The target was the protein TusB from Gammaproteobacteria.

Target sequence: MTLHLVTASPFSSPALEQCLAQLGDKDGILLLEDGVYALNAPSWQRRLNALNQPVYVLQSDCLARGMGESPALFHSVDMASVVELTLEYNNSLTWT

Starting minibinder sequence: GEPITVTVKDKNGKKITKTFTNVSPNASETIIVPAENPEVSVNGKPYKVIPGSSINVGEYEVAFRRTDEYLFIEVYPREAARRRRRRQ

All structures and changes in binding described here were predicted by computation, and none was observed in an experiment.

## Design 1: Lys14→Arg

According to the model, Lys14→Arg likely enhanced binding. In the binder's second strand, Lys14 had only grazed the target's Leu87, whereas arginine formed a salt bridge with Glu84 on the same target helix. Its longer reach and broad guanidinium group probably made that carboxylate easier to engage. This design became the parent, the sequence on which further swaps were made.

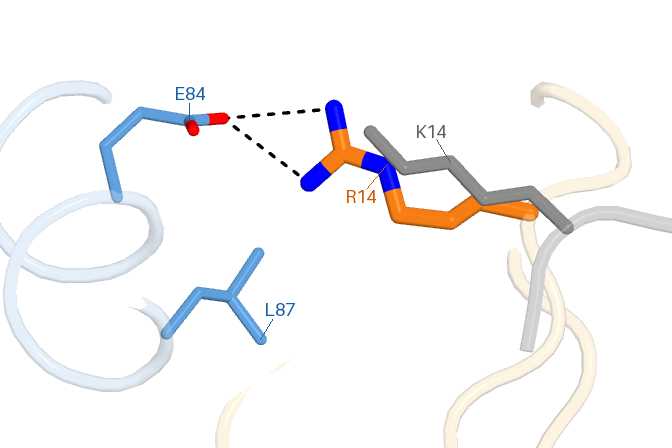
Lys14→Arg beside target Glu84 and Leu87, with the old side chain in gray, the new one in orange and the target's residues in blue. Throughout, dashed lines are the polar contacts of just the one model drawn; a bond that most other predictions lack is treated as absent in the text.

## Design 2: Glu29→Ile

Given Glu29→Ile, the binder was expected to bind less well than the parent. Glu29, in the third strand, had hydrogen-bonded to the target's Asn91 and lain against both Asn91 and Leu93. Isoleucine, with no polar group to offer, merely brushed the target's Ser92. Binder Thr30 also lost its backbone hydrogen bond to Ser92, and binder Phe72 its contact with target Leu32. New hydrogen bonds from binder Lys18 to the backbone of target Thr86 and Tyr89 apparently did not compensate.

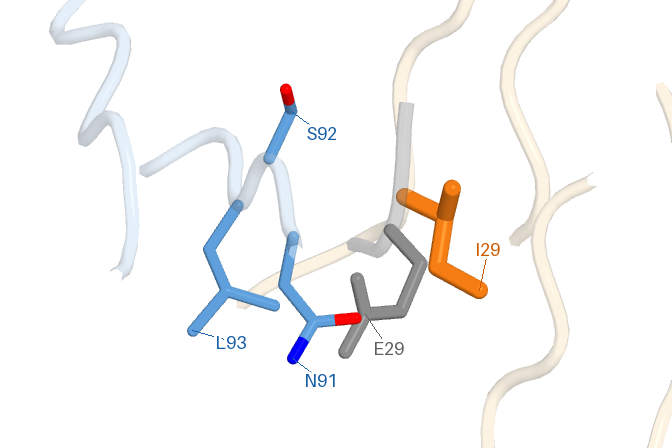
Glu29→Ile with target Asn91, Ser92 and Leu93.

## Design 3: Ile16→Phe

Ile16→Phe rendered the binder far less potent in the prediction. Ile16, in the second strand, had made a hydrophobic contact with the target's Leu87. With phenylalanine the model could not place the binder reliably, so the new contacts were unknown. A rigid aromatic ring may have been too bulky for the space beside the target helix.

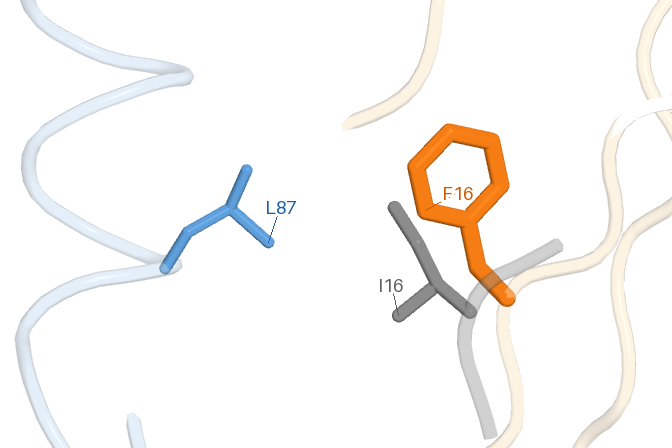
Ile16→Phe beside target Leu87.

## Design 4: Lys18→Gly

Taken alone, the Lys18→Gly variant was predicted to bind less tightly than the parent. Lys18 had reached from the second strand to hydrogen-bond with the backbone of Asn90, in a target loop. Glycine made no lasting contact, which suggested that a long hydrogen-bond donor was useful here.

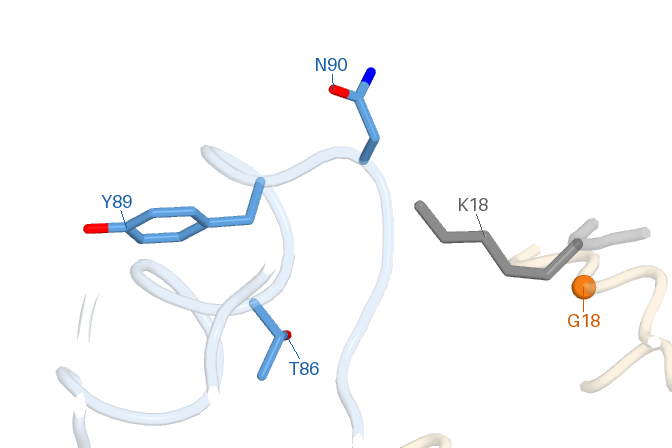
Lys18→Gly near target Thr86, Tyr89 and Asn90.

## Design 5: Glu29→Asp

For Glu29→Asp, the computed verdict was a loss. Aspartate kept the negative charge but was a methylene shorter. It gave up the hydrogen bond to the target's Asn91 and only skimmed Ser92 and Leu93, while binder Lys18 lost its bond to the Asn90 backbone. Charge without glutamate's reach appeared insufficient.

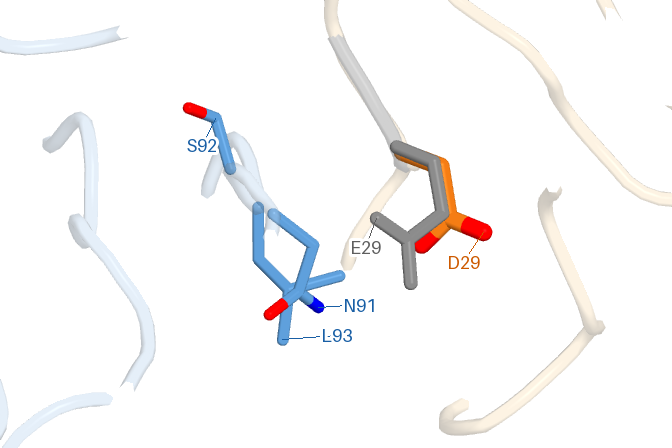
Glu29→Asp with target Asn91, Ser92 and Leu93.

## Design 6: Ala27→Gln

Grafting Ala27→Gln onto the parent loosened its modelled grip. Ala27, in the loop before the binder's third strand, had rested against the target's Leu93 and Trp95. Glutamine touched the same residues, so the contacts did not explain the decline. A larger side chain may simply have fitted this hydrophobic spot less comfortably.

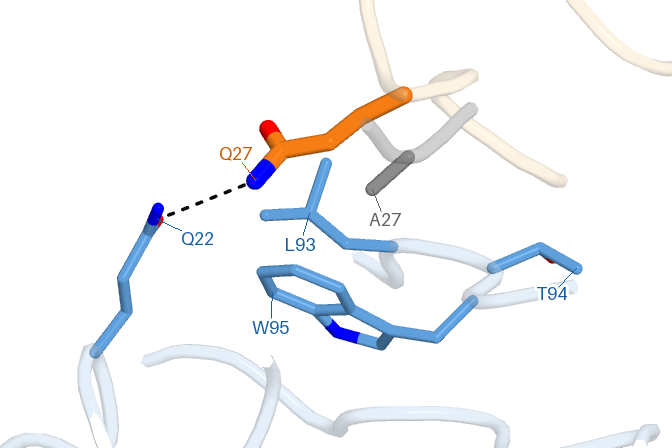
Ala27→Gln among target Gln22, Leu93, Thr94 and Trp95.

## Design 7: Thr30→Pro

The model indicated that Thr30→Pro greatly diminished binding. Thr30 had joined the binder's third strand to the target's terminal strand, through backbone hydrogen bonding with Ser92 and a further bond to Thr94. No trustworthy arrangement of the complex emerged for the variant. Proline lacks both a backbone NH and a hydroxyl, and it fits poorly in β-strands, so it probably disrupted the pairing.

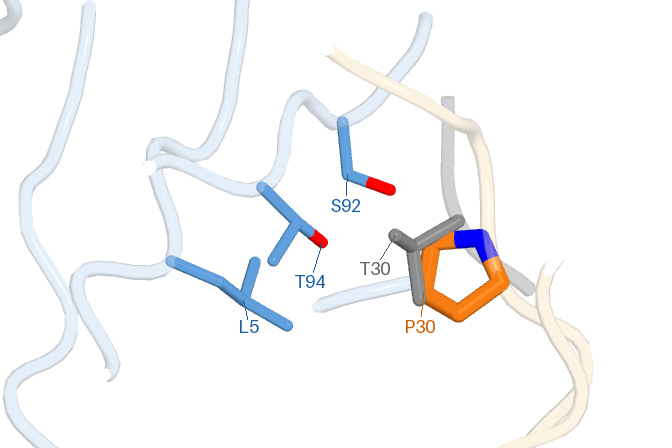
Thr30→Pro with target Leu5, Ser92 and Thr94.

## Design 8: Glu29→Lys

With Glu29→Lys, the binder was expected to bind far worse. The model found no dependable binding position, so the result could only be read from what had been removed. Lysine reversed the charge and could not accept a hydrogen bond, as glutamate probably had from the target's Asn91.

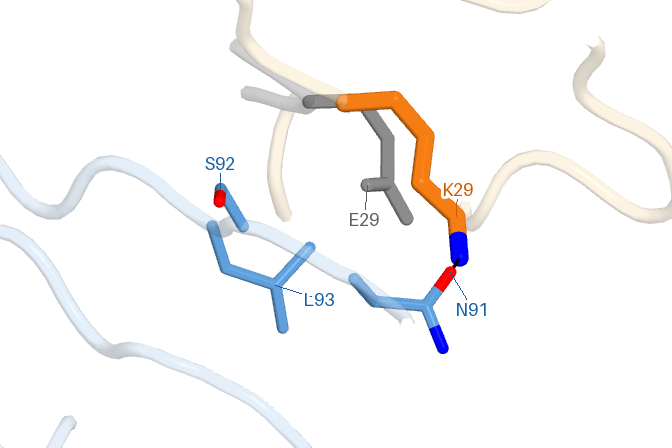
Glu29→Lys with target Asn91, Ser92 and Leu93.

## Design 9: Glu74→His

Glu74→His raised the binder's predicted potency. Glu74, in the seventh strand, had made only glancing contact with the target's Thr94, whereas histidine settled against it. Binder Thr30 also came to rest against target Ser92. A flat, largely neutral ring probably covered the threonine better than a carboxylate, which is costly to shield from water. The swap was retained alongside Arg14 in the new parent.

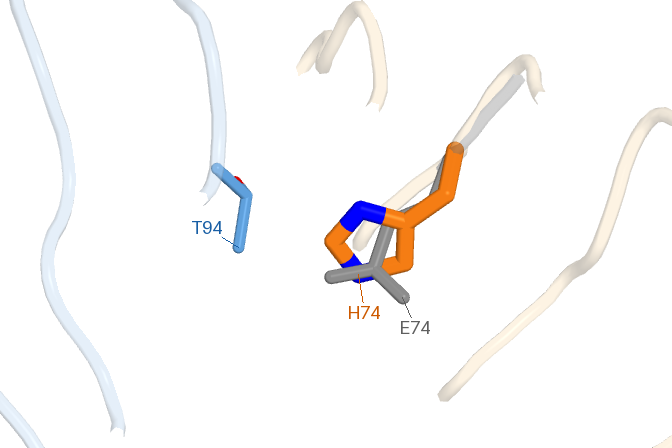
Glu74→His beside target Thr94.

## Design 10: Thr67→Val

The Thr67→Val variant was predicted to bind more tightly than the parent. Thr67, in the sixth strand, had no consistent contact with the target, and valine only just reached the target's Glu33. Meanwhile, binder Thr30 and Ile32 lost packing against target Ser92 and Val83, respectively. These contacts did not account for the gain, although valine's preference for β-strands may have steadied the binder. The swap was carried forward.

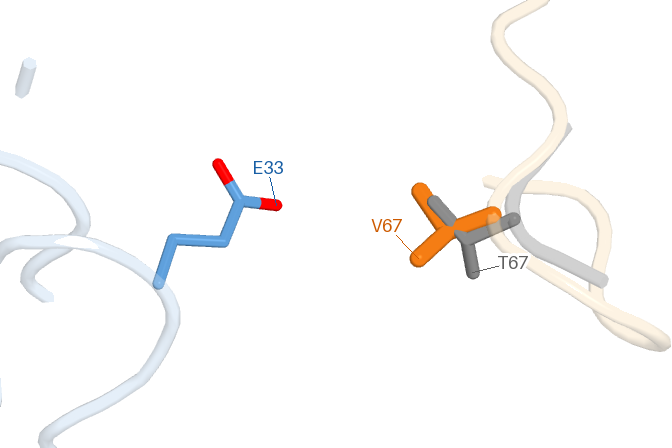
Thr67→Val near target Glu33.

## Design 11: Arg65→Gln

The prediction for Arg65→Gln came out as a loss. Arg65, also in the sixth strand, had formed a salt bridge with Glu33 in a target loop. The shorter, uncharged glutamine scarcely reached that residue, and the missing charge pair was the likeliest cause.

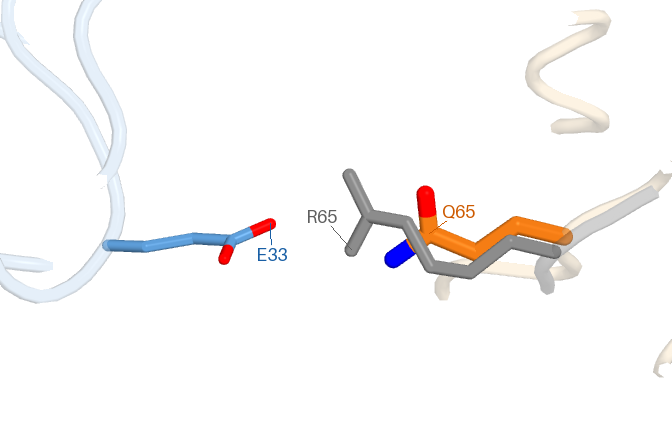
Arg65→Gln near target Glu33.

## Design 12: Glu29→Arg

Introducing Glu29→Arg into the parent sharply weakened its computed hold. Arginine still lay against the target's Leu93 but lost both the hydrogen bond and the packing with Asn91. Elsewhere, binder Ile32 regained target Val83, while binder Asn26 parted from target Trp95. As with lysine, a long, positively charged donor seemed unable to stand in for an acceptor.

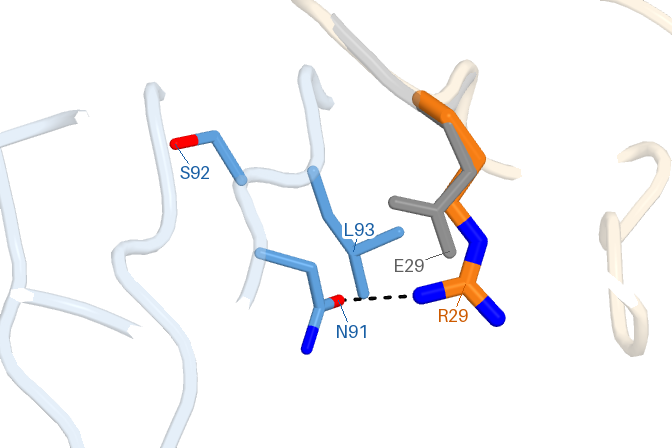
Glu29→Arg with target Asn91, Ser92 and Leu93.

## Design 13: Glu29→Asp

By the model's account, Glu29→Asp greatly reduced binding on this parent, which now carried His74 and Val67. Aspartate kept contact with the target's Leu93 but again failed to engage Asn91, and binder Ala27 lost its own contact with Leu93. The drop was steeper than in design 5, for no clear reason, but both results pointed to insufficient reach.

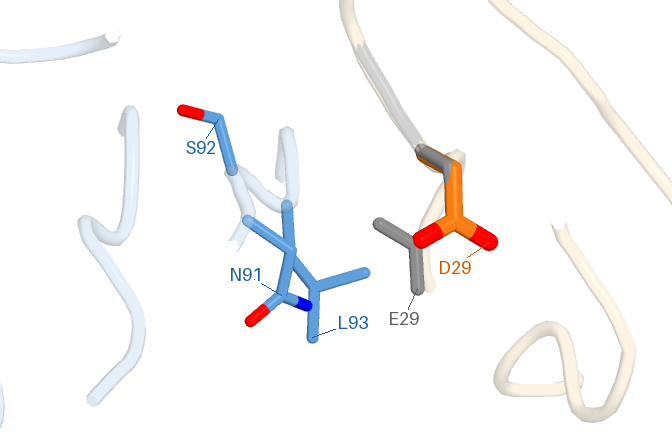
Glu29→Asp with target Asn91, Ser92 and Leu93.

## Design 14: Tyr70→Val

A binder carrying Tyr70→Val was expected to bind worse. Tyr70, in the seventh strand, had lain across Met79 and Val83 of the target helix. Valine still touched both, but contacts shifted elsewhere. Binder Thr30, Ile32 and Pro34 gained packing against target Ser92, Leu5 and Val83, respectively. Binder Arg14 lost its salt bridge to Glu84, Ile16 lost Leu87, and Asn26 lost Trp95. The smaller side chain may have let the binder settle differently, drawing its second strand away from the helix.

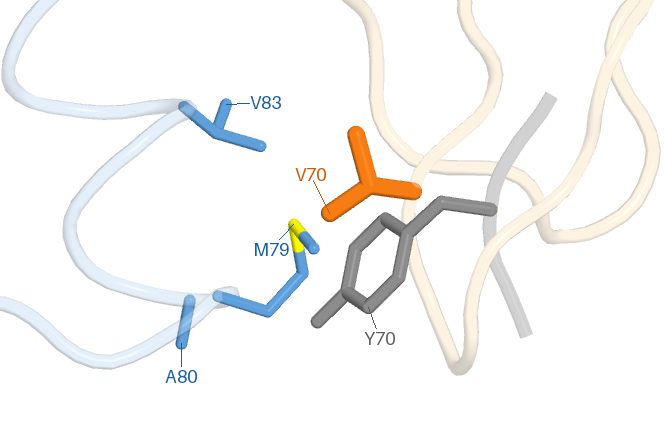
Tyr70→Val against target Met79, Ala80 and Val83.

## Design 15: Pro77→Ser

Pro77→Ser made the binder more potent in the model. Neither residue at this seventh-strand position kept up any contact with the target, so the interface offered no explanation. Serine restores a backbone NH and relaxes proline's constraint, which may have helped the binder's own fold. This design became the parent.

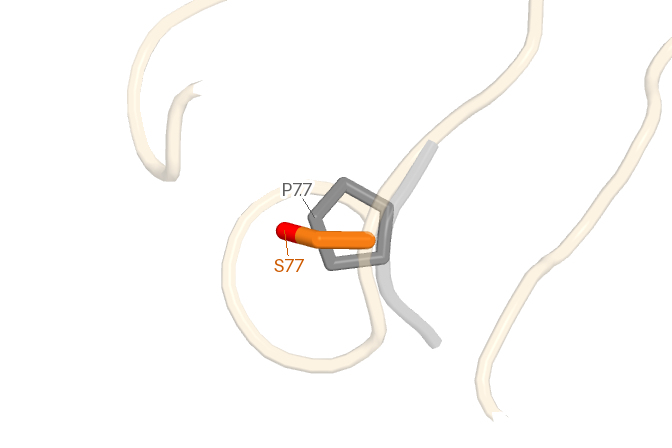
Pro77→Ser, with no target residue close enough to be drawn.

## Design 16: Ala27→Ile

On its own, Ala27→Ile was predicted to leave the binder far less tightly bound than the parent. Isoleucine met the target's Leu93 and Trp95 just as alanine had, so the contacts again gave no reason. Since polar glutamine and hydrophobic isoleucine had both fared worse, size seemed a likelier limitation than polarity.

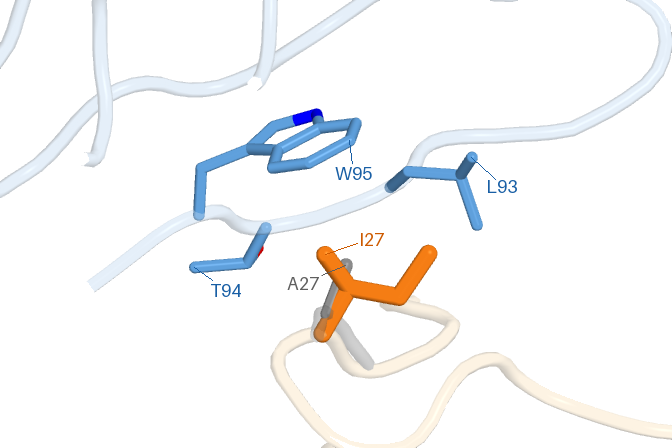
Ala27→Ile with target Leu93, Thr94 and Trp95.

## Design 17: Tyr70→Ile

For Tyr70→Ile, the model returned a large loss. Isoleucine preserved contact with the target's Met79 and Val83, and binder Thr30, Val67 and Phe72 gained packing against target Ser92, Met79 and Leu5, respectively. As with valine, however, the Arg14–Glu84 salt bridge and the Ile16–Leu87 contact disappeared, and binder Ala27 also left target Leu93. The recurring losses suggested that the broad tyrosine ring positioned the binder in a way that β-branched aliphatic residues could not.

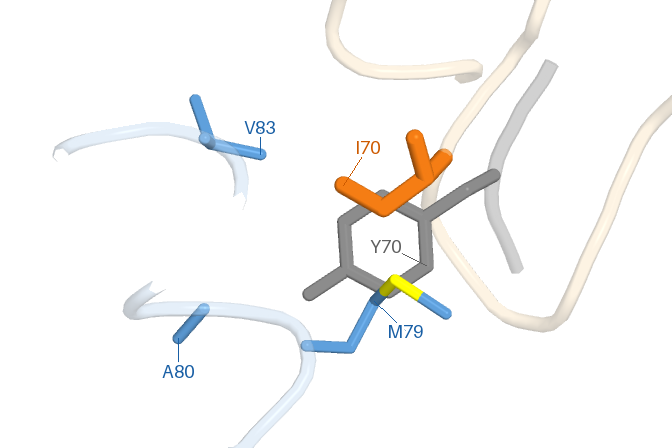
Tyr70→Ile against target Met79, Ala80 and Val83.

## Design 18: Lys18→Thr

Adding Lys18→Thr to the parent loosened its predicted grip. Threonine made no persistent contact and was probably too short to inherit lysine's hydrogen bond to the target's Asn90 backbone. Binder Arg14 also lost its salt bridge to Glu84, Ile16 its contact with Leu87, and Glu29 its packing against Asn91. As with glycine, shortening this side chain appeared to remove a useful tether, and the parent was kept.

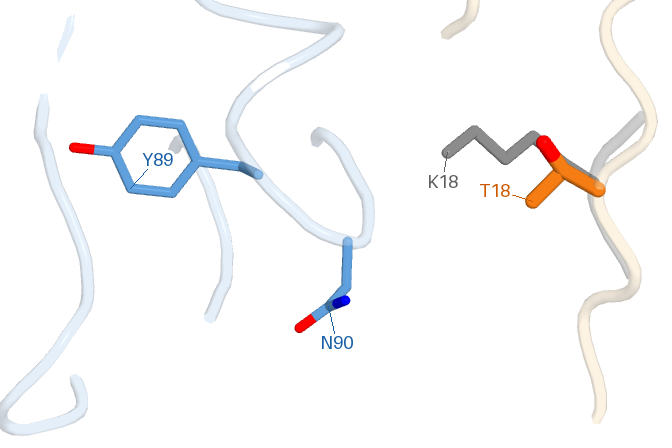
Lys18→Thr near target Tyr89 and Asn90.

## The final design

The best design overall was design 15, which combined Lys14→Arg, Glu74→His, Thr67→Val and Pro77→Ser. It was predicted to bind far better than the starting sequence, and its interface was modelled with confidence.

Final sequence: GEPITVTVKDKNGRKITKTFTNVSPNASETIIVPAENPEVSVNGKPYKVIPGSSINVGEYEVAFRRVDEYLFIHVYSREAARRRRRRQ

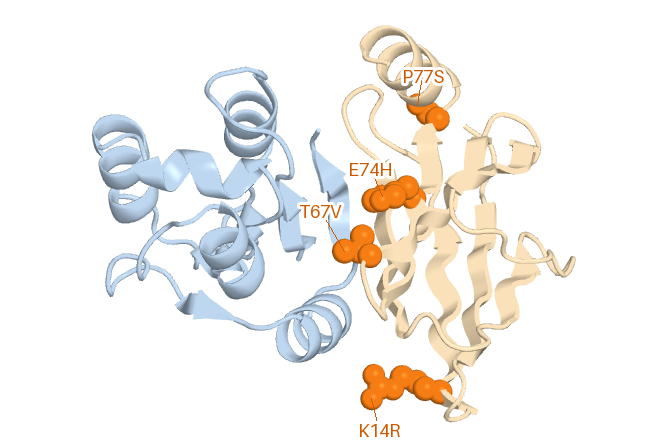
The whole final complex, with the target in pale blue, the binder in pale orange and the side chains that differ from the start as orange spheres.

## What the predictions favored against TusB

The predictions favored a binder that paired with the target's terminal strand, with binder Ser28 and Thr30 bonding backbone to backbone with Thr94 and Ser92. Along this strand, the target's Asn91 was best served by glutamate at binder position 29, apparently for its length and its ability to accept a hydrogen bond. A small alanine at 27 suited Leu93 and Trp95, and histidine at 74 covered Thr94.

Hydrophobic contacts formed the other main part of the interface. The aromatic binder residue Tyr70 covered target Met79 and Val83, Phe72 met Leu32 and Met79, and aliphatic Ile16 met Leu87. Around these, the model favored long, basic side chains: Arg14 for the target's Glu84, Arg65 for Glu33 and Lys18 for the Asn90 backbone. Val67 and Ser77 were also preferred, possibly for effects within the binder.

The swaps to avoid, on these predictions, were proline at 30, a shorter, nonpolar or positive residue at 29, and added bulk at 16 or 27. Shorter, uncharged side chains at 18 or 65 and smaller aliphatic replacements for Tyr70 were likewise disfavored.